# Substitutions in a minibinder directed at a phage head-tail adaptor

The binder covered an arginine-rich surface of a phage head-tail adaptor from Alphaproteobacteria. This surface combined a short helical stretch with several strands and loops, and its basic side chains lay among two tryptophans, a valine and a leucine. The structures and outcomes described here were all computed, and none was checked by experiment.

Target sequence: MKAPVRVGDLRHRVIIESAVRTSDGAGGSTTEWNTVAEVWAAIWSRTADESFTLDRVAGTASHDIWIRHRSDVTPAMRFRCGARIFDILGAIDVEDRNAWLKCPCAERDL

Starting 90-residue minibinder: SREELRRELEEIYELFAEALKEAGLDINEPSFLAIFVSFLQHELEKGDYSAEILREVLEEARKDPAFRSPEMQEYLARFEKFLKKLEASQ

Co-folded model of the target and the binder:
Amino acid sequence: MKAPVRVGDLRHRVIIESAVRTSDGAGGSTTEWNTVAEVWAAIWSRTADESFTLDRVAGTASHDIWIRHRSDVTPAMRFRCGARIFDILGAIDVEDRNAWLKCPCAERDL
Amino acid sequence: SREELRRELEEIYELFAEALKEAGLDINEPSFLAIFVSFLQHELEKGDYSAEILREVLEEARKDPAFRSPEMQEYLARFEKFLKKLEASQ
Repeated sequence: MKAPVRVGDLRHRVIIESAVRTSDGAGGSTTEWNTVAEVWAAIWSRTADESFTLDRVAGTASHDIWIRHRSDVTPAMRFRCGARIFDILGAIDVEDRNAWLKCPCAERDL
Repeated sequence: SREELRRELEEIYELFAEALKEAGLDINEPSFLAIFVSFLQHELEKGDYSAEILREVLEEARKDPAFRSPEMQEYLARFEKFLKKLEASQ
């Protein structure tokens, strides 16, 4: 299936961040976020129909974020767009064409 | 050759990147030209050039007002010439 996104849809500048866990010396850890890249992205809200299914395990995503294909995006990462944080739940190479990456994301609530 | 194709795409990218600067546009602010230039830069870094996606990008650019000037139309013609070579190679 052809990806629905076009280059002109990539209107948001987002930062791809990866987590680095750092020991706090007391048996716990803290998470620091390092910049992996800064890219253009399409940030598409899931429709009311998609949200209505509310499969909490598979359906926690609030958005699908689309970027040009890259191989270094994993679910342990997040997108940051200004003050908005999107935890990456998956990274799907649509049709295995190395063209587009569809990233279901959960936007972090306050 | 792949090396020749990369070099040609890089030359095309530089034409559009200079046009972005001459327009006074910020590569980090949303405009189709900024996104287009960033996309070409990403393709150069990725190195596996998808002719299909680059054709889509070219067709979108032809419709965008930022590309209507004779200078930008000449640059798009050079991009199409490159793209035809790439399509023949894939």

In the starting model, binder helix 2 lay across target V7, W40 and R68, while helix 3 reached target K2, V7, R97 and W100. Each mutant was made from, and compared with, the best design up to that point, called the template. All substitutions were in the binder.

## P30→L and I53→L

With P30→L and I53→L, predicted binding was essentially unchanged. In a binder loop, L30 kept the proline's contact with target W40 and also reached R11. In helix 3, L53 stayed against target A99 and W100 and added R68. Losses elsewhere, including the contacts of binder E60 with target V7, may have offset these gains. Neither substitution was kept.

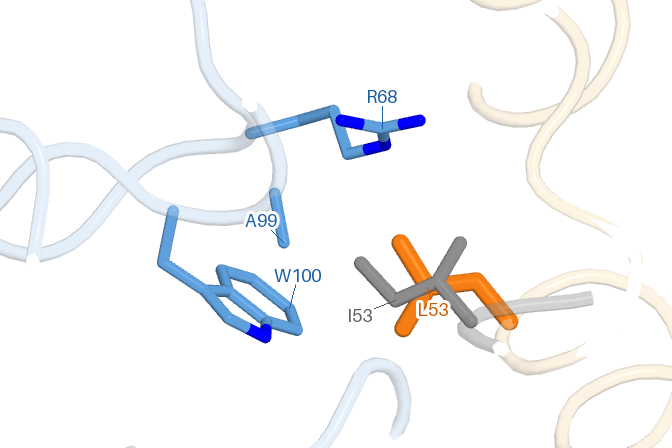
I53→L beside target R68, A99 and W100, with the old side chain in gray, the new one in orange and target residues in blue. In every panel, a dashed line is a polar contact in that particular model; the text counts only contacts that most of the models share.

## E43→Q

E43→Q was computed to be highly unfavorable. In helix 2, E43 had formed a salt bridge with target R68, and the mutant could not be placed reliably on the target. Glutamine is about the size of glutamate but neutral, which suggested that the charge mattered. The template stood.

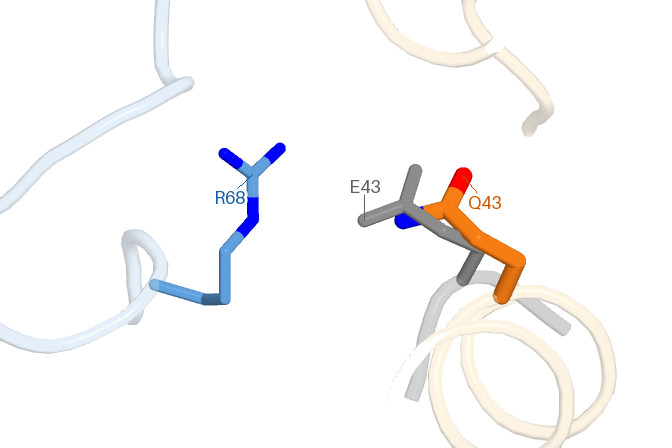
E43→Q with target R68.

## S31→A and D48→I

The mutant carrying S31→A and D48→I came out far behind in the prediction and was dropped. These loop residues had only grazed the target, at R11 and N98 respectively, yet the mutant had no dependable binding mode. Such slight contacts did not explain so large a loss.

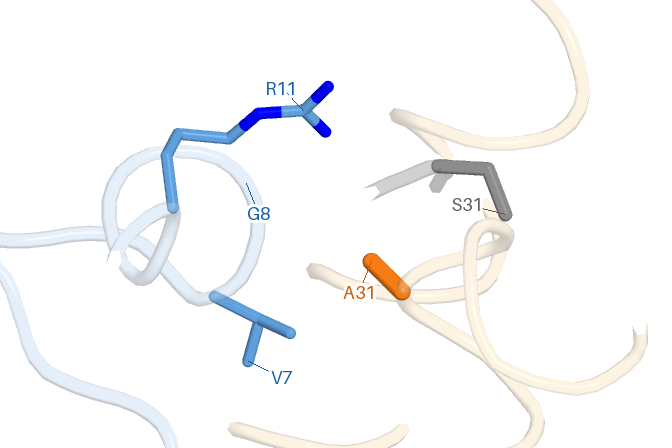
S31→A near target V7, G8 and R11, with the mutant overlaid on the template's pose.

## P30→K and I35→F

Together, P30→K and I35→F reduced predicted binding. Binder P30 had rested on target W40, and I35 in helix 2 had fitted among target V7, L10, R11 and W40. Phenylalanine may have crowded that space, or lysine may have suited the basic surface poorly, but the modelled complex was too uncertain to tell. Both were discarded.

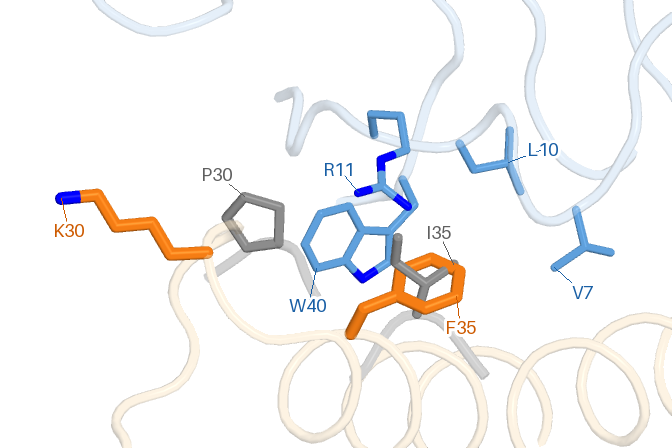
I35→F and P30→K with target V7, L10, R11 and W40.

## N28→G

N28→G was predicted to be harmless but brought no advantage. The loop asparagine had brushed target R13, E38 and W40, and glycine remained marginally in touch with R13 and W40. The side chain apparently contributed little in this template, which was retained.

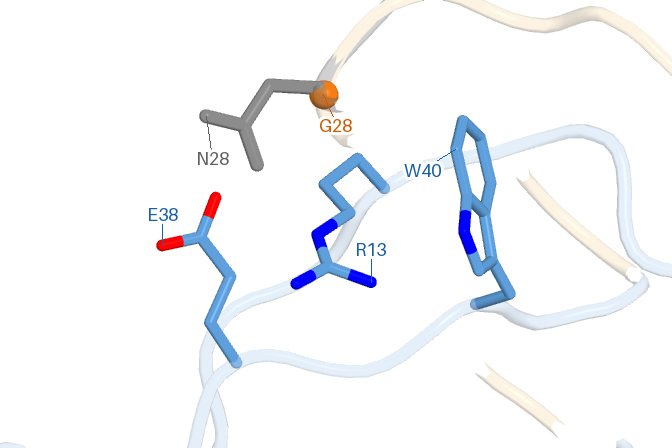
N28→G near target R13, E38 and W40.

## E43→R and E52→M

E43→R with E52→M was expected to reduce affinity sharply. The pair removed the acidic partners of two target arginines, R68 and R97, and no reliable complex emerged. A positive charge facing target R68 was probably repelled, although the two effects could not be separated. Both glutamates stayed.

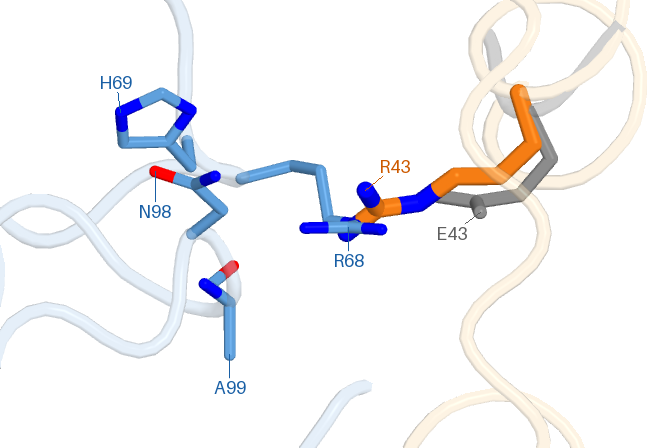
E43→R with target R68, H69, N98 and A99, the mutant being superposed on the template's pose.

## F39→W, H42→Y and S50→D

Predicted binding was improved by the combination of F39→W, H42→Y and S50→D. In helix 2, W39 kept the phenylalanine's contacts with target V7 and R68 and extended to L10 and W100. Binder Y42 lay against target R68, as the histidine had, and added a hydrogen bond to the backbone of target H69.

Loop position 50, previously without a steady contact, now formed a salt bridge with target R97, and binder D48 gained one with target R68. Broader packing and better charge pairing were both plausible causes, but no single substitution could be credited. This mutant became the template.

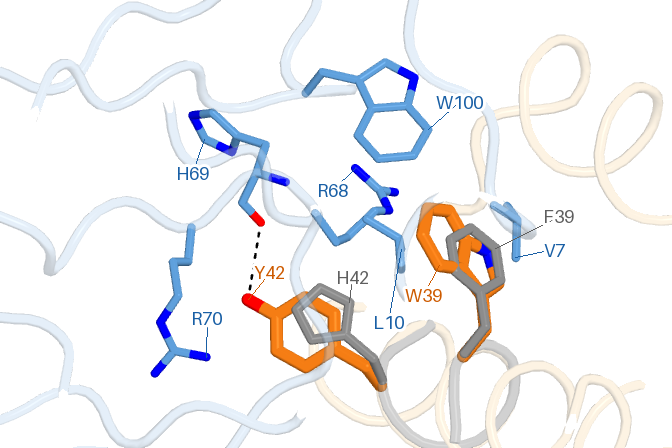
F39→W and H42→Y among target V7, L10, R68, H69, R70 and W100.

## S38→Q

S38→Q came out behind in the prediction. The helix 2 serine had been hydrogen-bonded to target W40, whereas the longer glutamine leaned on that ring and bonded to target R13. The salt bridge from binder D48 to target R68 was among the other losses. The new contacts apparently did not compensate, and serine was kept.

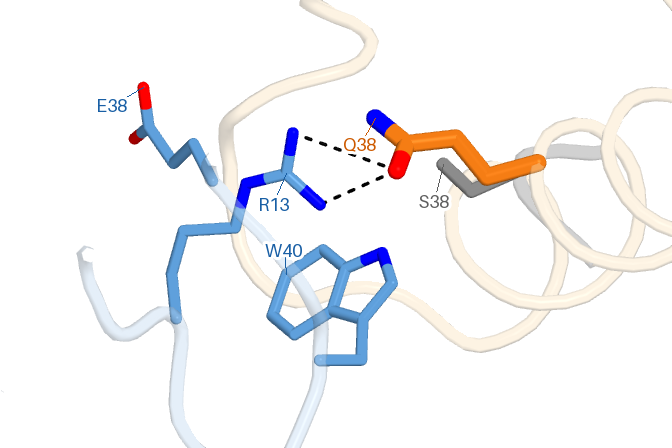
S38→Q with target R13, E38 and W40.

## E43→W

E43→W was predicted to be very harmful. A bulky, neutral ring could not replace the salt bridge to target R68, and the binder's placement became uncertain. Since the much smaller glutamine had also fared badly, loss of charge was a simpler explanation than bulk. The template was unaltered.

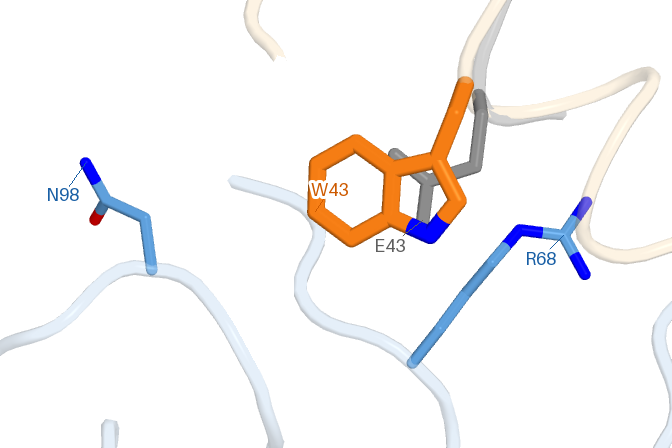
E43→W near target R68 and N98.

## Y42→D and I53→D

The pair Y42→D and I53→D was computed to be unfavorable and was not kept. Binder D42 lost the tyrosine's contacts with target R68 and H69. Binder D53 formed a salt bridge with target R68 and still touched A99, but both it and binder W39 lost contact with target W100. Even on this basic surface, added negative charge seemed a poor exchange for packing.

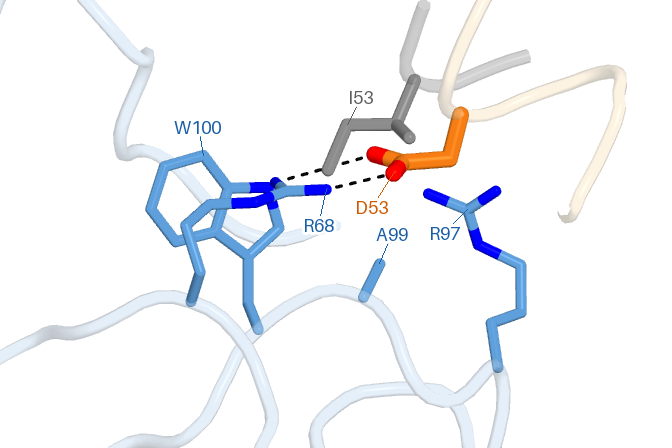
I53→D with target R68, R97, A99 and W100.

## I35→V, I53→Y and E60→V

Predicted binding was greatly reduced by I35→V, I53→Y and E60→V. In the template, I35 had touched target L10, R11 and W40, and I53 had sat against target R68, A99 and W100. Binder E60 had been hydrogen-bonded to the backbone of target V7 and G8, a role that a valine side chain cannot fill. Without a trustworthy model of the mutant complex, the cause remained unassigned, and all three were dropped.

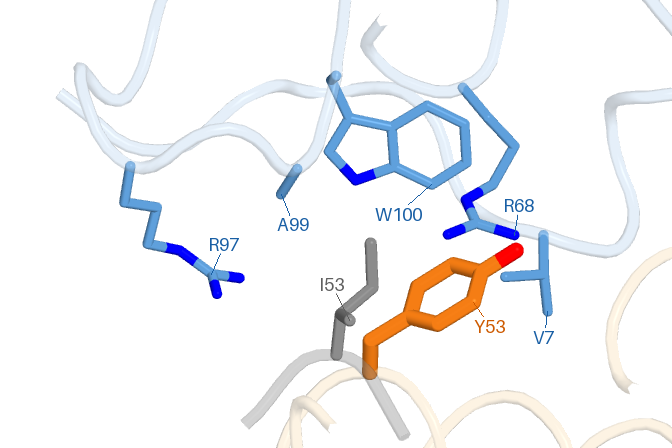
I53→Y among target V7, R68, R97, A99 and W100.

## F32→A and W39→M

F32→A with W39→M was expected to enhance affinity. In helix 2, alanine gave up the phenylalanine's contact with target G8. Methionine touched target L10 and W40, where tryptophan had touched V7, L10, R68 and W100.

Elsewhere, binder K46 moved away from the like charge of target R68 and bonded to the backbone of target N98, while binder E56 gained contact with target R6 and a hydrogen bond to the V7 backbone. Smaller side chains may have let the helices settle differently, though neither substitution was examined alone. Both were carried into the new template.

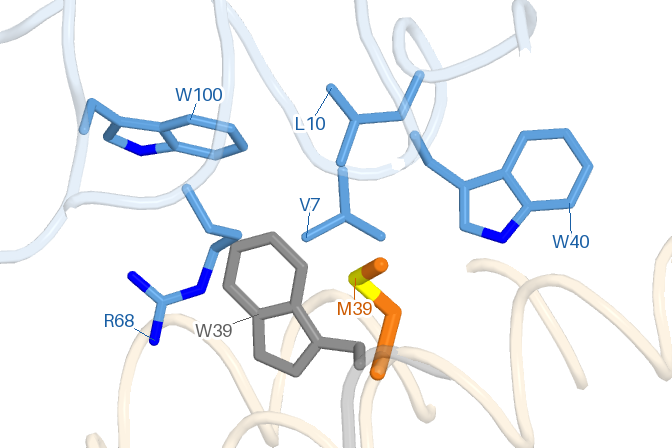
W39→M with target V7, L10, W40, R68 and W100.

## S38→Y

S38→Y was predicted to be harmful and was set aside. Tyrosine lay against target V39 and W40 but lacked the serine's hydrogen bond to W40, and binder E52 lost its salt bridge with target K2. As with glutamine, the result suggested that a small side chain bonded to the tryptophan suited this position better than a large one.

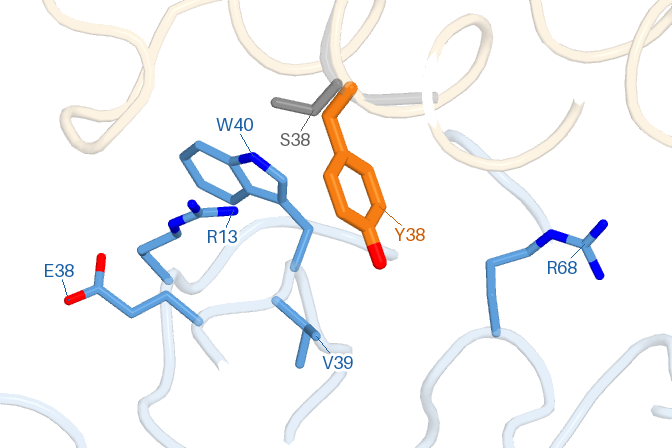
S38→Y near target R13, E38, V39, W40 and R68.

## Y42→R and V57→I

Y42→R together with V57→I fell far behind the template in the prediction. Arginine preserved the hydrogen bond to the backbone of target H69, but lost the packing against target R68 and brought a positive charge close to target R70. In helix 3, I57 touched target V7 just as valine had. The arginine was thus the likelier cause, although it was not isolated. Neither was kept.

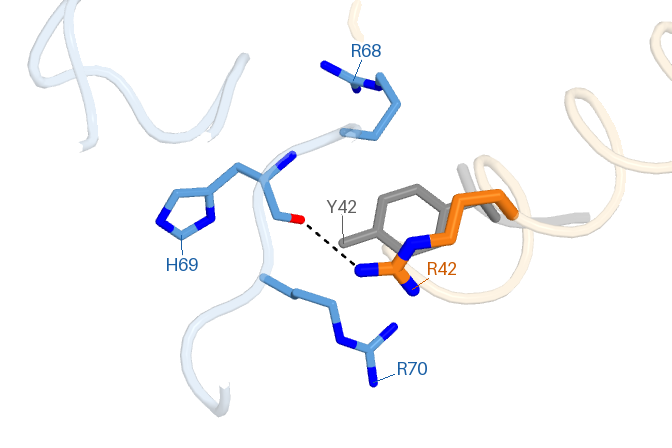
Y42→R with target R68, H69 and R70.

## I27→L, I35→L and E43→H

The combination of I27→L, I35→L and E43→H was computed to be strongly unfavorable and was discarded. Binder I27, in a loop, had only skimmed target R13 and W40, while binder I35 had rested against W40. The mutant's position on the target was unresolved, as in every earlier mutant that broke the salt bridge between binder E43 and target R68. The leucines may also have contributed.

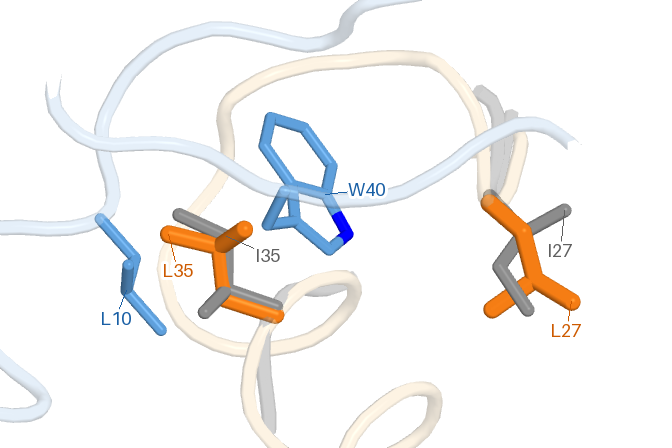
I35→L and I27→L near target L10 and W40, with the mutant overlaid on the template's pose.

## P30→Y

On its own, P30→Y improved predicted binding. Proline had touched only target W40, whereas tyrosine lay against both W40 and R11, and binder M39 shifted from target W40 to R68. Leucine had reached the same two residues without a net gain, albeit in an earlier template and alongside I53→L. The benefit may therefore have come from the aromatic ring, which pairs well with arginine and tryptophan. This mutant became the template.

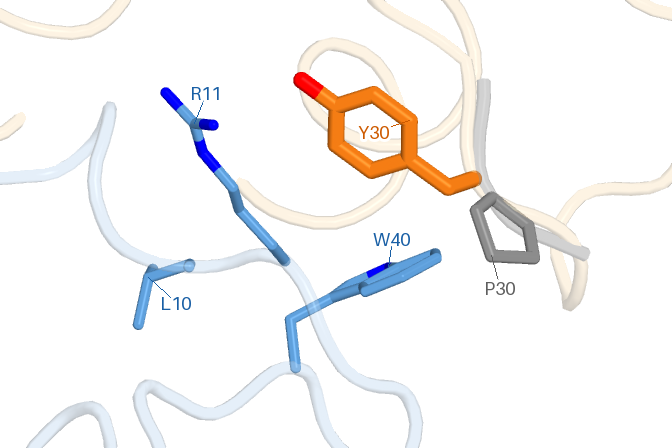
P30→Y with target L10, R11 and W40.

## Y30→P and Y42→H

Restoring two starting residues through Y30→P and Y42→H was expected to reduce affinity. Proline lost the contact with target R11, while histidine kept both the packing against target R68 and the hydrogen bond to the H69 backbone. The result agreed with the gain from P30→Y alone and left the contribution of position 42 open. Both tyrosines were retained.

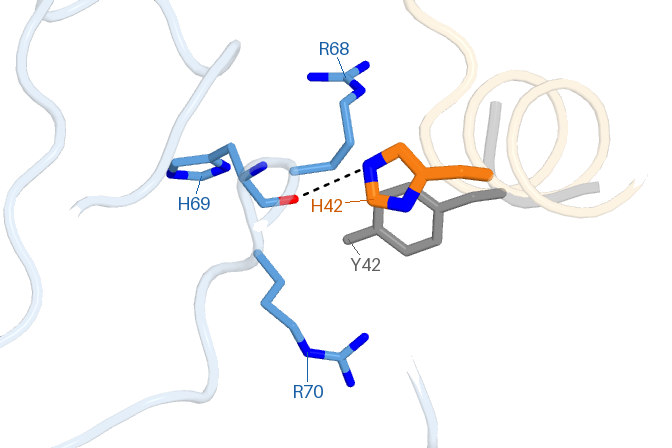
Y42→H beside target R68, H69 and R70.

## The final design and the target's preferences

The best design was the mutant obtained with P30→Y. It differed from the start by P30→Y, F32→A, F39→M, H42→Y and S50→D, came out far ahead of it in the prediction, and had a confidently modelled interface.

Final sequence: SREELRRELEEIYELFAEALKEAGLDINEYSALAIFVSMLQYELEKGDYDAEILREVLEEARKDPAFRSPEMQEYLARFEKFLKKLEASQ

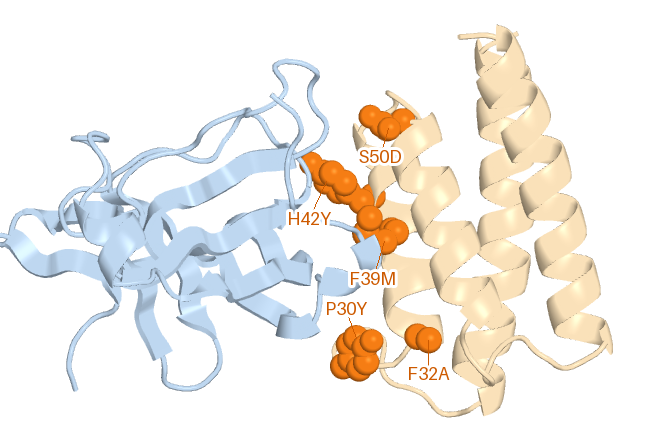
The whole final complex, with the target in pale blue, the binder in pale orange and the side chains that differ from the start as orange spheres.

The predictions most consistently favored a glutamate at binder position 43, paired with target R68. Binder M39, Y42 and I53 packed around that arginine, with M39 also reaching target L10, Y42 the backbone of target H69, and I53 target W100. Uncharged side chains appeared to suit these sites: flexible and hydrophobic at 39, aromatic at 42 and aliphatic at 53. Nearby, acidic binder residues D50 and E52 paired with target R97, and E52 also with K2.

Around target W40, the predictions favored an aromatic ring at binder position 30 and a small hydrogen-bonding serine at 38. Isoleucine remained at 35, although it was never replaced alone. Binder E56, V57 and E60 completed the interface along target R6, V7 and G8.

The predictions argued against removing the negative charge at binder position 43 or enlarging the side chain at 38. Less directly, because the evidence came from combined substitutions, they also disfavored either charge at 42, an acid or bulky ring at 53, and the paired loop changes at 31 and 48.